# A helical minibinder against cellulose synthase

The target was a cellulose synthase from Sphaerotilaceae, or possibly one domain of it. Its binding site combined a leucine-rich hydrophobic patch with a rim of loops and charged side chains.

Target sequence: MKRPTSDHDYHQQHQCSRQWRPFLLCLGQELAERLGPDGARALMRRLGGAMSRERPLPALELLPDLEAAMNTLWSDMDWGWVELQDTGDALRIVHHCAPLDAAFGVSARAWSGALLEGAYEQWLKAAGAGERLRVRQMPGSSNSPDTTLVFVLTS

Starting binder: SIEEVEEEIEELRILLEILSQISEKLESRIEMVEEEKEESDDGEEKEEYEAMIEYLKTVLHFVQARKFRTLLALIAAKAELEEAEEEEE

Predicted structure:
């Protein structure tokens, strides 16, 4: 692994295990090449959903309790943390310090966030959001220089 | 109908605002009673304050749970409206 040239580079290199990072980078490139960006997004959504099905949340009535339960699970995985925001007419999901760039590379930003779309969609469906609603990454958030991603619960 | 869904959305927005205001007032009341409990020198009085705090927190729980359900219902109603508008094209 090259010596990092900035605080940001250092952070990225340490968000994913050295044992797995070279494999995941190559895997991401193969997925993009063979499936295209739309196919890679679809696969990531299914994987995120599967990850959340394997780690289900209890039936929770309060938004802050749902957030805390998600954060217990994210913390156990070293996948950062989430803030759930009731804006008065939408539910925003802000995920901090996701390891997706470290695992799949910055070039995968076009599709890698779909993994969190699938994960949150599965958890929110179980929390009562219904089958009609989707979690979608907000436009522009994939171009952020840090590892924060923003999603909304919508149609 | 589109009009029926639009009415539902407006009702949900109003309800969500009311629940938000009630939640804020309950939180403020809880803080005030907690301060009164801390200032009290009488153990029996402190127990009465604690009972009031417990009651207020129970009501707050129900208000916040209803608020979350109302938000989800609002988002679902907005999705329904989008579908109805697309079908009328």
């Amino acid at each position: 692994m090259k010596r990092p040239t900035s605080d940001h580079d250092y952070h990225q290199q340490h968000q994913c295990s050295r044992q797995w990072r070279p494999f995941l980078l190559c895997l991401g490139q193969e997925l993009a090449e063979r499936l295209g960006p739309d196919g890679a997004r679809a696969l990531m959504r299914r994987l995120g959903g599967a990850m959340s099905r394997e780690r289900p949340l209890p039936a929770l009535e309060l938004l802050p309790d749902l957030e805390a339960a998600m954060n217990t699970l994210w913390s156990d995985m070293d996948w950062g943390w989430v803030e759930l925001q009731d804006t008065g007419d939408a539910l925003r999901i802000v995920h901090h310090c996701a390891p997706l760039d470290a695992a799949f590379g910055v070039s995968a930003r076009a599709w890698s966030g779909a993994l969190l779309e699938g994960a949150y969609e599965q958890w929110l469906k179980a929390a009562g959001a219904g089958e009609r609603l989707r979690v979608r990454q907000m436009p522009g958030s994939s171009n952020s220089p840090d590892t924060t991603l923003v999603f909304v619960l919508t149609s | 109908s589109i009009e029926e869904v639009e009415e539902e959305i407006e009702e949900l927005r109003i309800l969500l605002e009311i629940l938000s205001q009630i939640s804020e007032k309950l939180e403020s009341r809880i803080e005030m009673v907690e301060e009164e409990k801390e200032e009290s020198d009488d153990g029996e009085e402190k127990e009465e304050y604690e009972a009031m705090i417990e009651y207020l927190k129970t009501v707050l729980h129900f208000v916040q749970a209803r608020k979350f359900r109302t938000l989800l219902a609002l988002i679902a109603a907005k999705a329904e409206l989008e579908e109805a508008e697309e079908e009328e094209e």

The binder's second helix lay across the patch, and its first helix reached the rim. All structures and binding outcomes here were predicted, not measured. Each variant was made from and compared with the reference, meaning the best design so far.

## The polar rim

Variant 1 was R69V/K78R. Binder R69 had no steady contact, while K78 formed a salt bridge with target D89 and a hydrogen bond to its backbone. The modelled interaction became much weaker. R78 kept both bonds and also packed against D89, and V69 found no partner, so the contacts did not explain the loss.

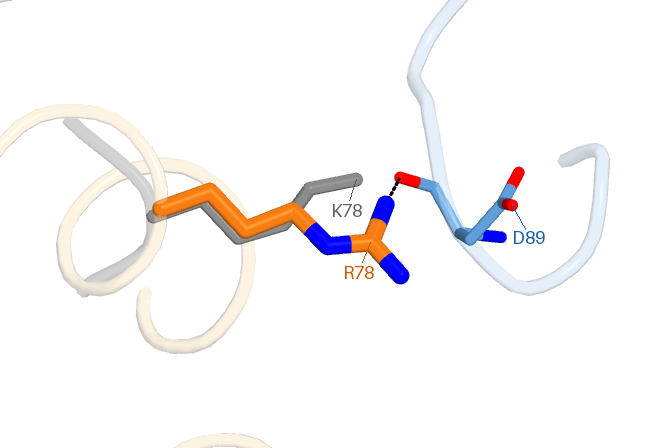
K78R beside target D89, with the old side chain in gray, the new one in orange and the target in blue. In every panel, a dashed line is a polar contact in that particular model; a bond that most other predictions lack is treated as absent in the text.

Variant 2, Q64Y/E82K, changed a glutamine that grazed target L62 and a glutamate hydrogen-bonded to target S155. It came out behind in the prediction. Binder Y64 remained marginal, and K82 only brushed S155. The lost hydrogen bond may have mattered, since lysine cannot replace glutamate as an acceptor.

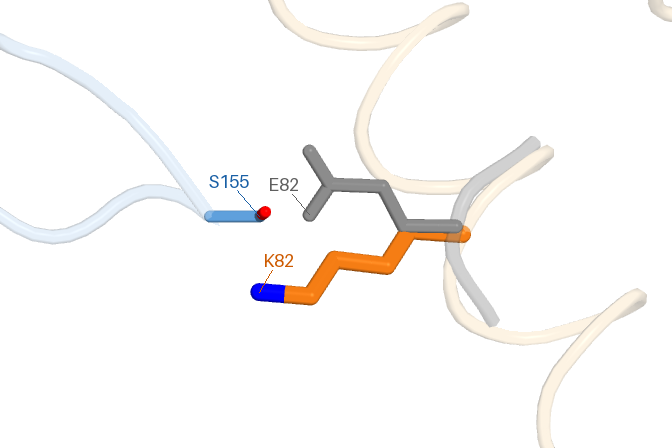
E82K beside target S155.

In variant 3, L16F/R69S, the original leucine rested on target G88 and the arginine had no regular partner. The modelled interface deteriorated sharply. Binder F16 reached target D86 as well as G88, while S69 made no lasting contact. A nonpolar ring against a carboxylate may have been unfavorable, although removing the arginine could also have contributed.

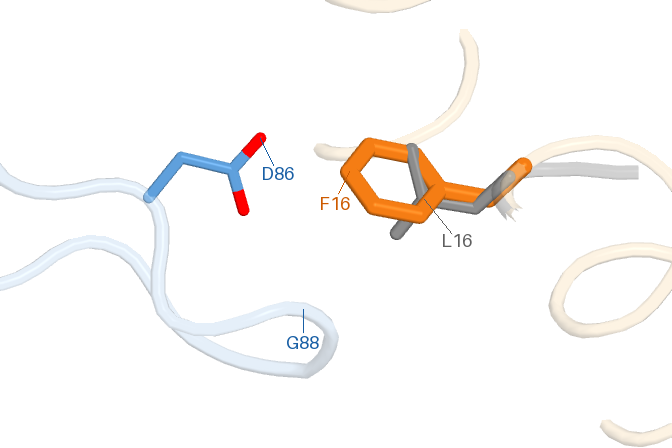
L16F with target D86 and G88.

## The hydrophobic center and its neighbors

Variant 4 was L71M/L72W. Binder L71 packed against target D86, A90 and L91, and L72 against target G128 and A129. This pair fell far behind in the prediction, and the binder could not be placed reliably. Tryptophan may have been too bulky so near the target backbone, but its effect was not separated from methionine's.

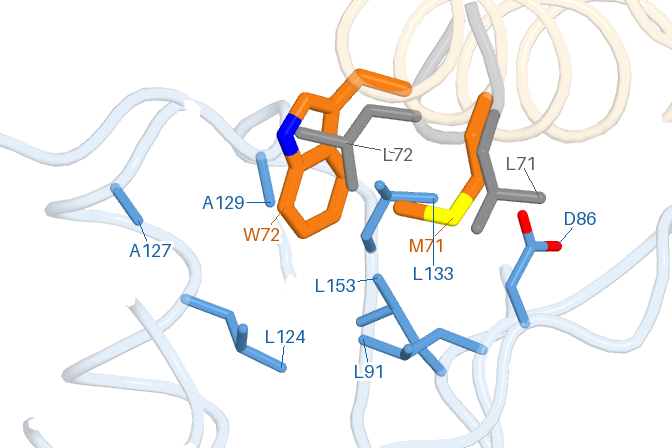
L71M/L72W among target D86, L91, L124, A127, A129, L133 and L153.

Variant 5, Q64E/L71M, replaced the same central L71 along with the glutamine skimming target L62. The modelled interaction was far weaker, with no dependable binding arrangement. Flexible methionine may have filled the space less well than branched leucine, or the added negative charge may have suited the partly acidic rim poorly.

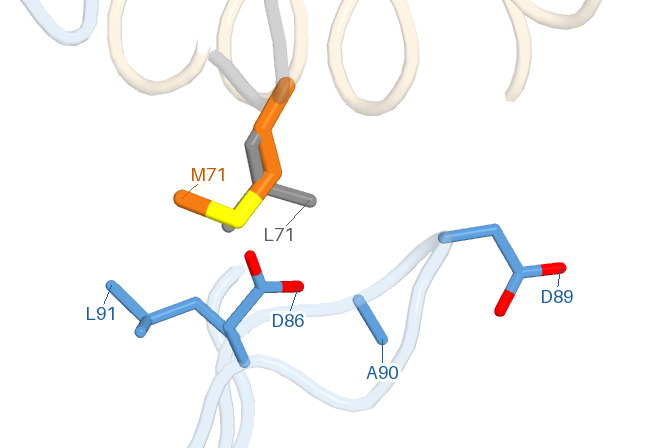
L71M with target D86, D89, A90 and L91.

Variant 6, L71F/I75D, altered binder L71 together with I75, which nestled against target A90, L91, L133 and L153. A large deterioration of the modelled interface followed, leaving the binder's position uncertain. The aspartate was a likely cause, because burying a charge among leucines strips away its water without supplying a partner.

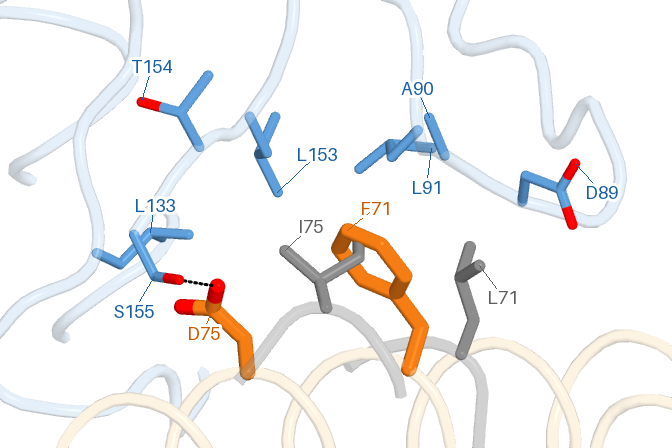
L71F/I75D with target D89, A90, L91, L133, L153, T154 and S155.

In variant 7, L16F/K67E, the changes fell on the leucine against target G88 and a lysine lightly touching target D86. The prediction put it far behind. Binder F16 still met G88, but E67 had no steady contact, and binder L71 lost its packing against target A90. Repulsion between E67 and target D86 was plausible, as was a poor fit of phenylalanine.

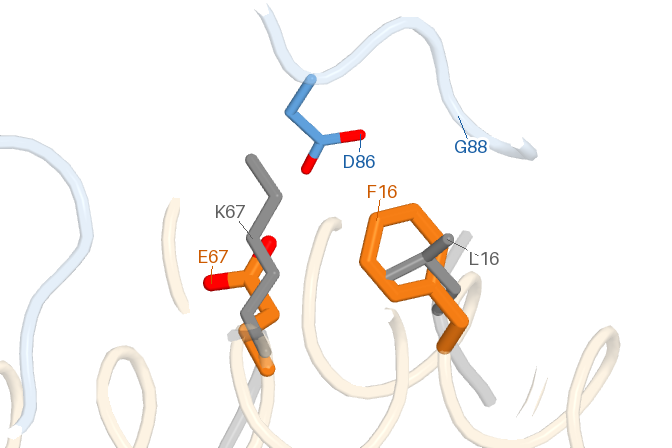
L16F/K67E near target D86 and G88.

Variant 8, R69G/L71P, replaced the unpartnered arginine and the leucine lying on target D86, A90 and L91. The modelled interaction weakened greatly, and no trustworthy placement emerged. Glycine loosens helices and proline interrupts their backbone hydrogen bonds, so the binding helix itself probably suffered. The starting design was still the reference.

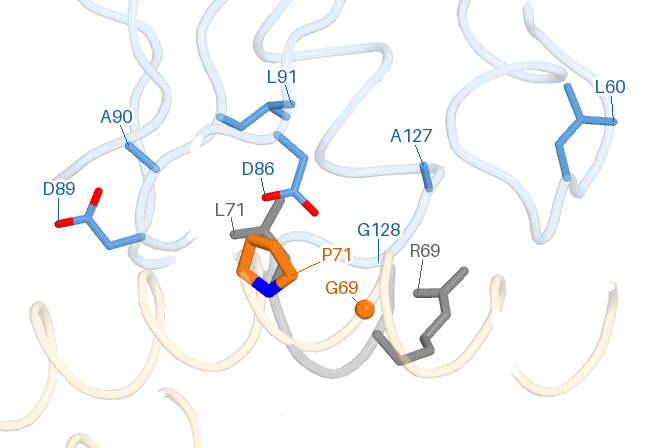
R69G/L71P laid onto the reference's pose, with target L60, D86, D89, A90, L91, A127 and G128.

## The flanks of the central patch

Variant 9 was H61Y/A76E. Binder H61 hydrogen-bonded to target E61 and packed against target L62, whereas binder A76 scarcely reached target R132 and L133. The modelled interface improved, and this variant became the reference.

Y61 kept the histidine's contacts and added packing against target E61. E76 lay against target R132 and formed a salt bridge with it. A larger polar ring and a complementary charge could each have helped, but neither was tested alone. In this reference, binder K67 also formed a salt bridge with target D86.

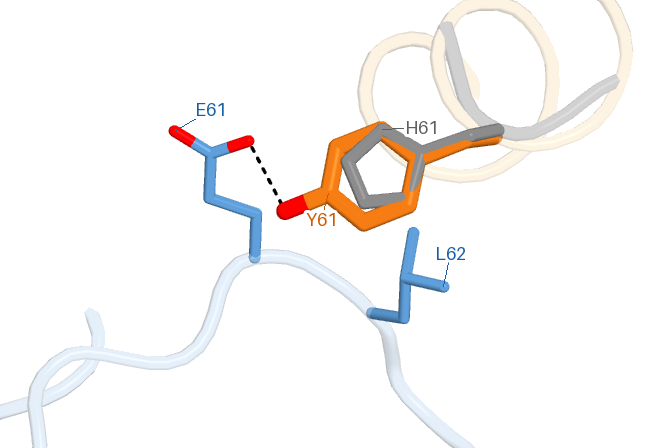
H61Y with target E61 and L62.

## Packing along the second helix

Variant 10, L72F/K78M, changed the leucine on target G128 and A129 and the lysine bonded to target D89. The modelled interaction got weaker. Binder F72 additionally reached target A127 and L153, and binder F68 gained target E61 and L62. However, M78 hardly touched D89, and the binder's K67 salt bridge disappeared. The extra packing apparently did not repay the lost polar bonds.

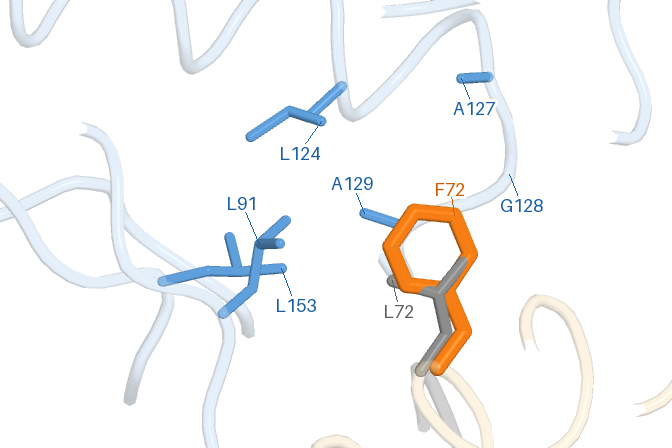
L72F with target L91, L124, A127, G128, A129 and L153.

Variant 11, L71F/L72F, put rings in place of both central leucines, which together covered target D86, A90, L91, G128 and A129. It came out far behind in the prediction, without a reliable docking position. Two adjacent enlargements may have overcrowded the center.

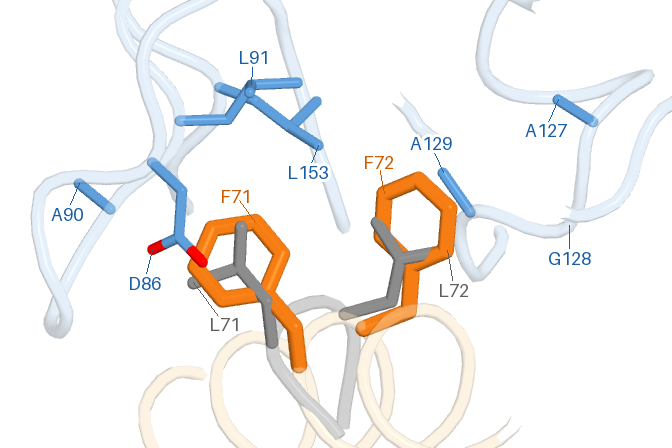
L71F/L72F with target D86, A90, L91, A127, G128, A129 and L153.

Variant 12 was F68L/L71F. In the reference, binder F68 contacted target L63, L66 and A127, one helical turn from L71 on target D86, A90 and L91. The modelled interface deteriorated severely, and the binder's placement became uncertain. The swap preserved composition, suggesting that the location of the bulk mattered.

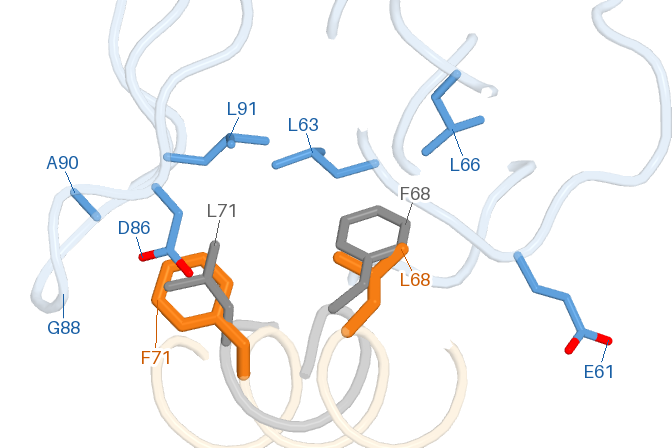
F68L/L71F with target E61, L63, L66, D86, G88, A90 and L91.

Variant 13, F68L/A79K, changed that same phenylalanine and an alanine set against target R132 and S155. The result was a much weaker modelled interaction. Binder L68 touched target L62 and L63 but missed L66 and A127, while binder K79 added target L133. Binder Y61 and A65 stopped packing against target E61, and the binder's K67 salt bridge was lost. Leucine was perhaps too short to replace the ring, though lysine could also have displaced the helix.

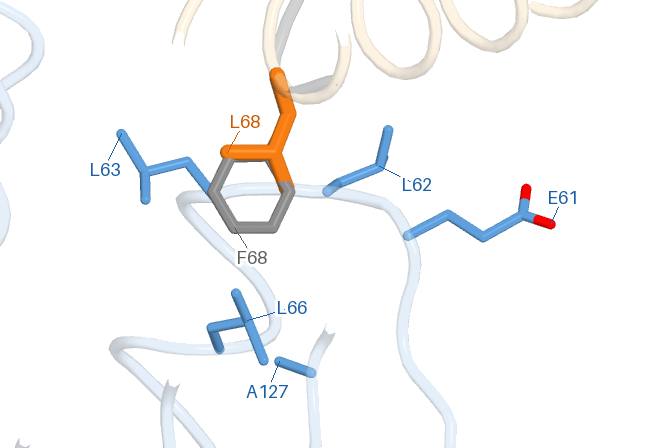
F68L with target E61, L62, L63, L66 and A127.

In variant 14, L71F/I75L, the original leucine met target D86, A90 and L91, and the isoleucine met target A90, L91, L133 and L153. The prediction came out about level, so the reference stayed. F71 retained the leucine's partners, while L75 kept only target L133 and L153. Binder E76 gained packing against target G130 and a hydrogen bond to the backbone of target R132, and binder E80 packed against that arginine. The binder's L16 contact and K67 salt bridge were lost. Reshaping position 75 may have made room for the ring at 71.

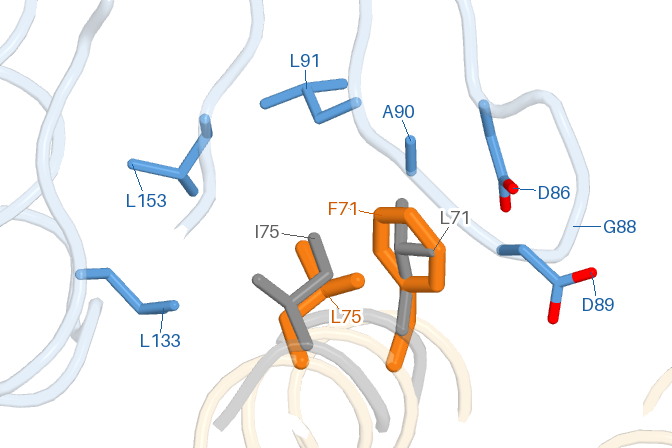
L71F/I75L with target D86, G88, D89, A90, L91, L133 and L153.

## The first helix at the acidic edge

Variant 15 was I14T/L16H. Binder I14 had no steady target contact, and L16 rested on target G88. This variant came out ahead in the prediction and became the reference. H16 packed against target D86 and G88 and hydrogen-bonded to D86, while T14 had no partner and the binder's K67 salt bridge was lost. Histidine's ring can donate a hydrogen bond to a carboxylate, unlike phenylalanine's, which may explain the gain, although a contribution from I14T was not excluded.

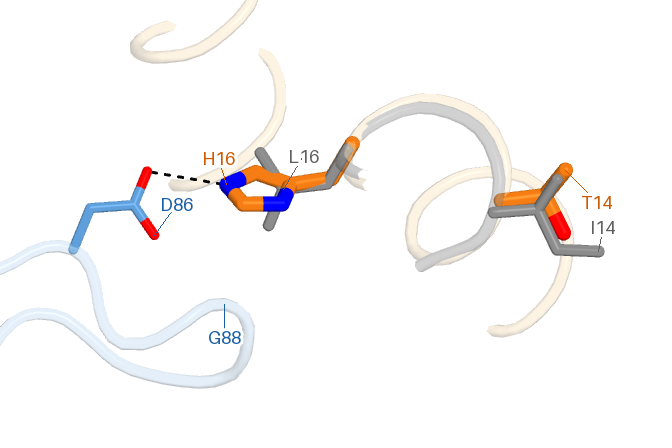
I14T/L16H with target D86 and G88.

## The whole interface

The best design was variant 15, carrying I14T/L16H/H61Y/A76E. Its modelled interaction was stronger than the starting design's, and its interface was predicted with confidence.

Final binder: SIEEVEEEIEELRTLHEILSQISEKLESRIEMVEEEKEESDDGEEKEEYEAMIEYLKTVLYFVQARKFRTLLALIEAKAELEEAEEEEE

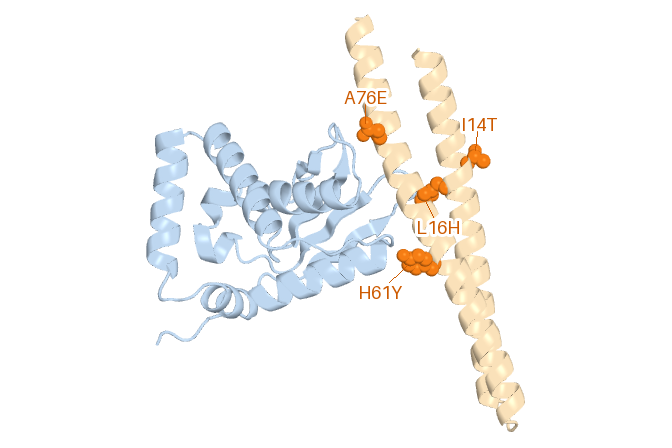
The final complex, with the target in pale blue, the binder in pale orange and the changed side chains as orange spheres.

The predictions favored an intact helix presenting hydrophobic F68, L71, L72 and I75 to the target's central patch, with an aromatic ring at 68 and branched aliphatic side chains at the others. Phenylalanine at 71 was tolerated only alongside I75L.

Around that center, they favored matched polar partners. Hydrogen-bonding rings at binder 16 and 61 faced target D86 and E61, and binder R13 and K78 paired with target D89. Binder E76 and E83 paired with target R132, and binder E82 bonded to target S155. Binder R69 also seemed worth keeping: every variant lacking it fell far behind, and in the final model it hydrogen-bonded to the backbone of target A127.

The predictions disfavored a charge in the hydrophobic center, helix-breaking residues, added bulk at binder 72, a smaller side chain at 68, and charge reversals at 67 or 82. Because every change came paired with another, these single-position preferences remained inferences.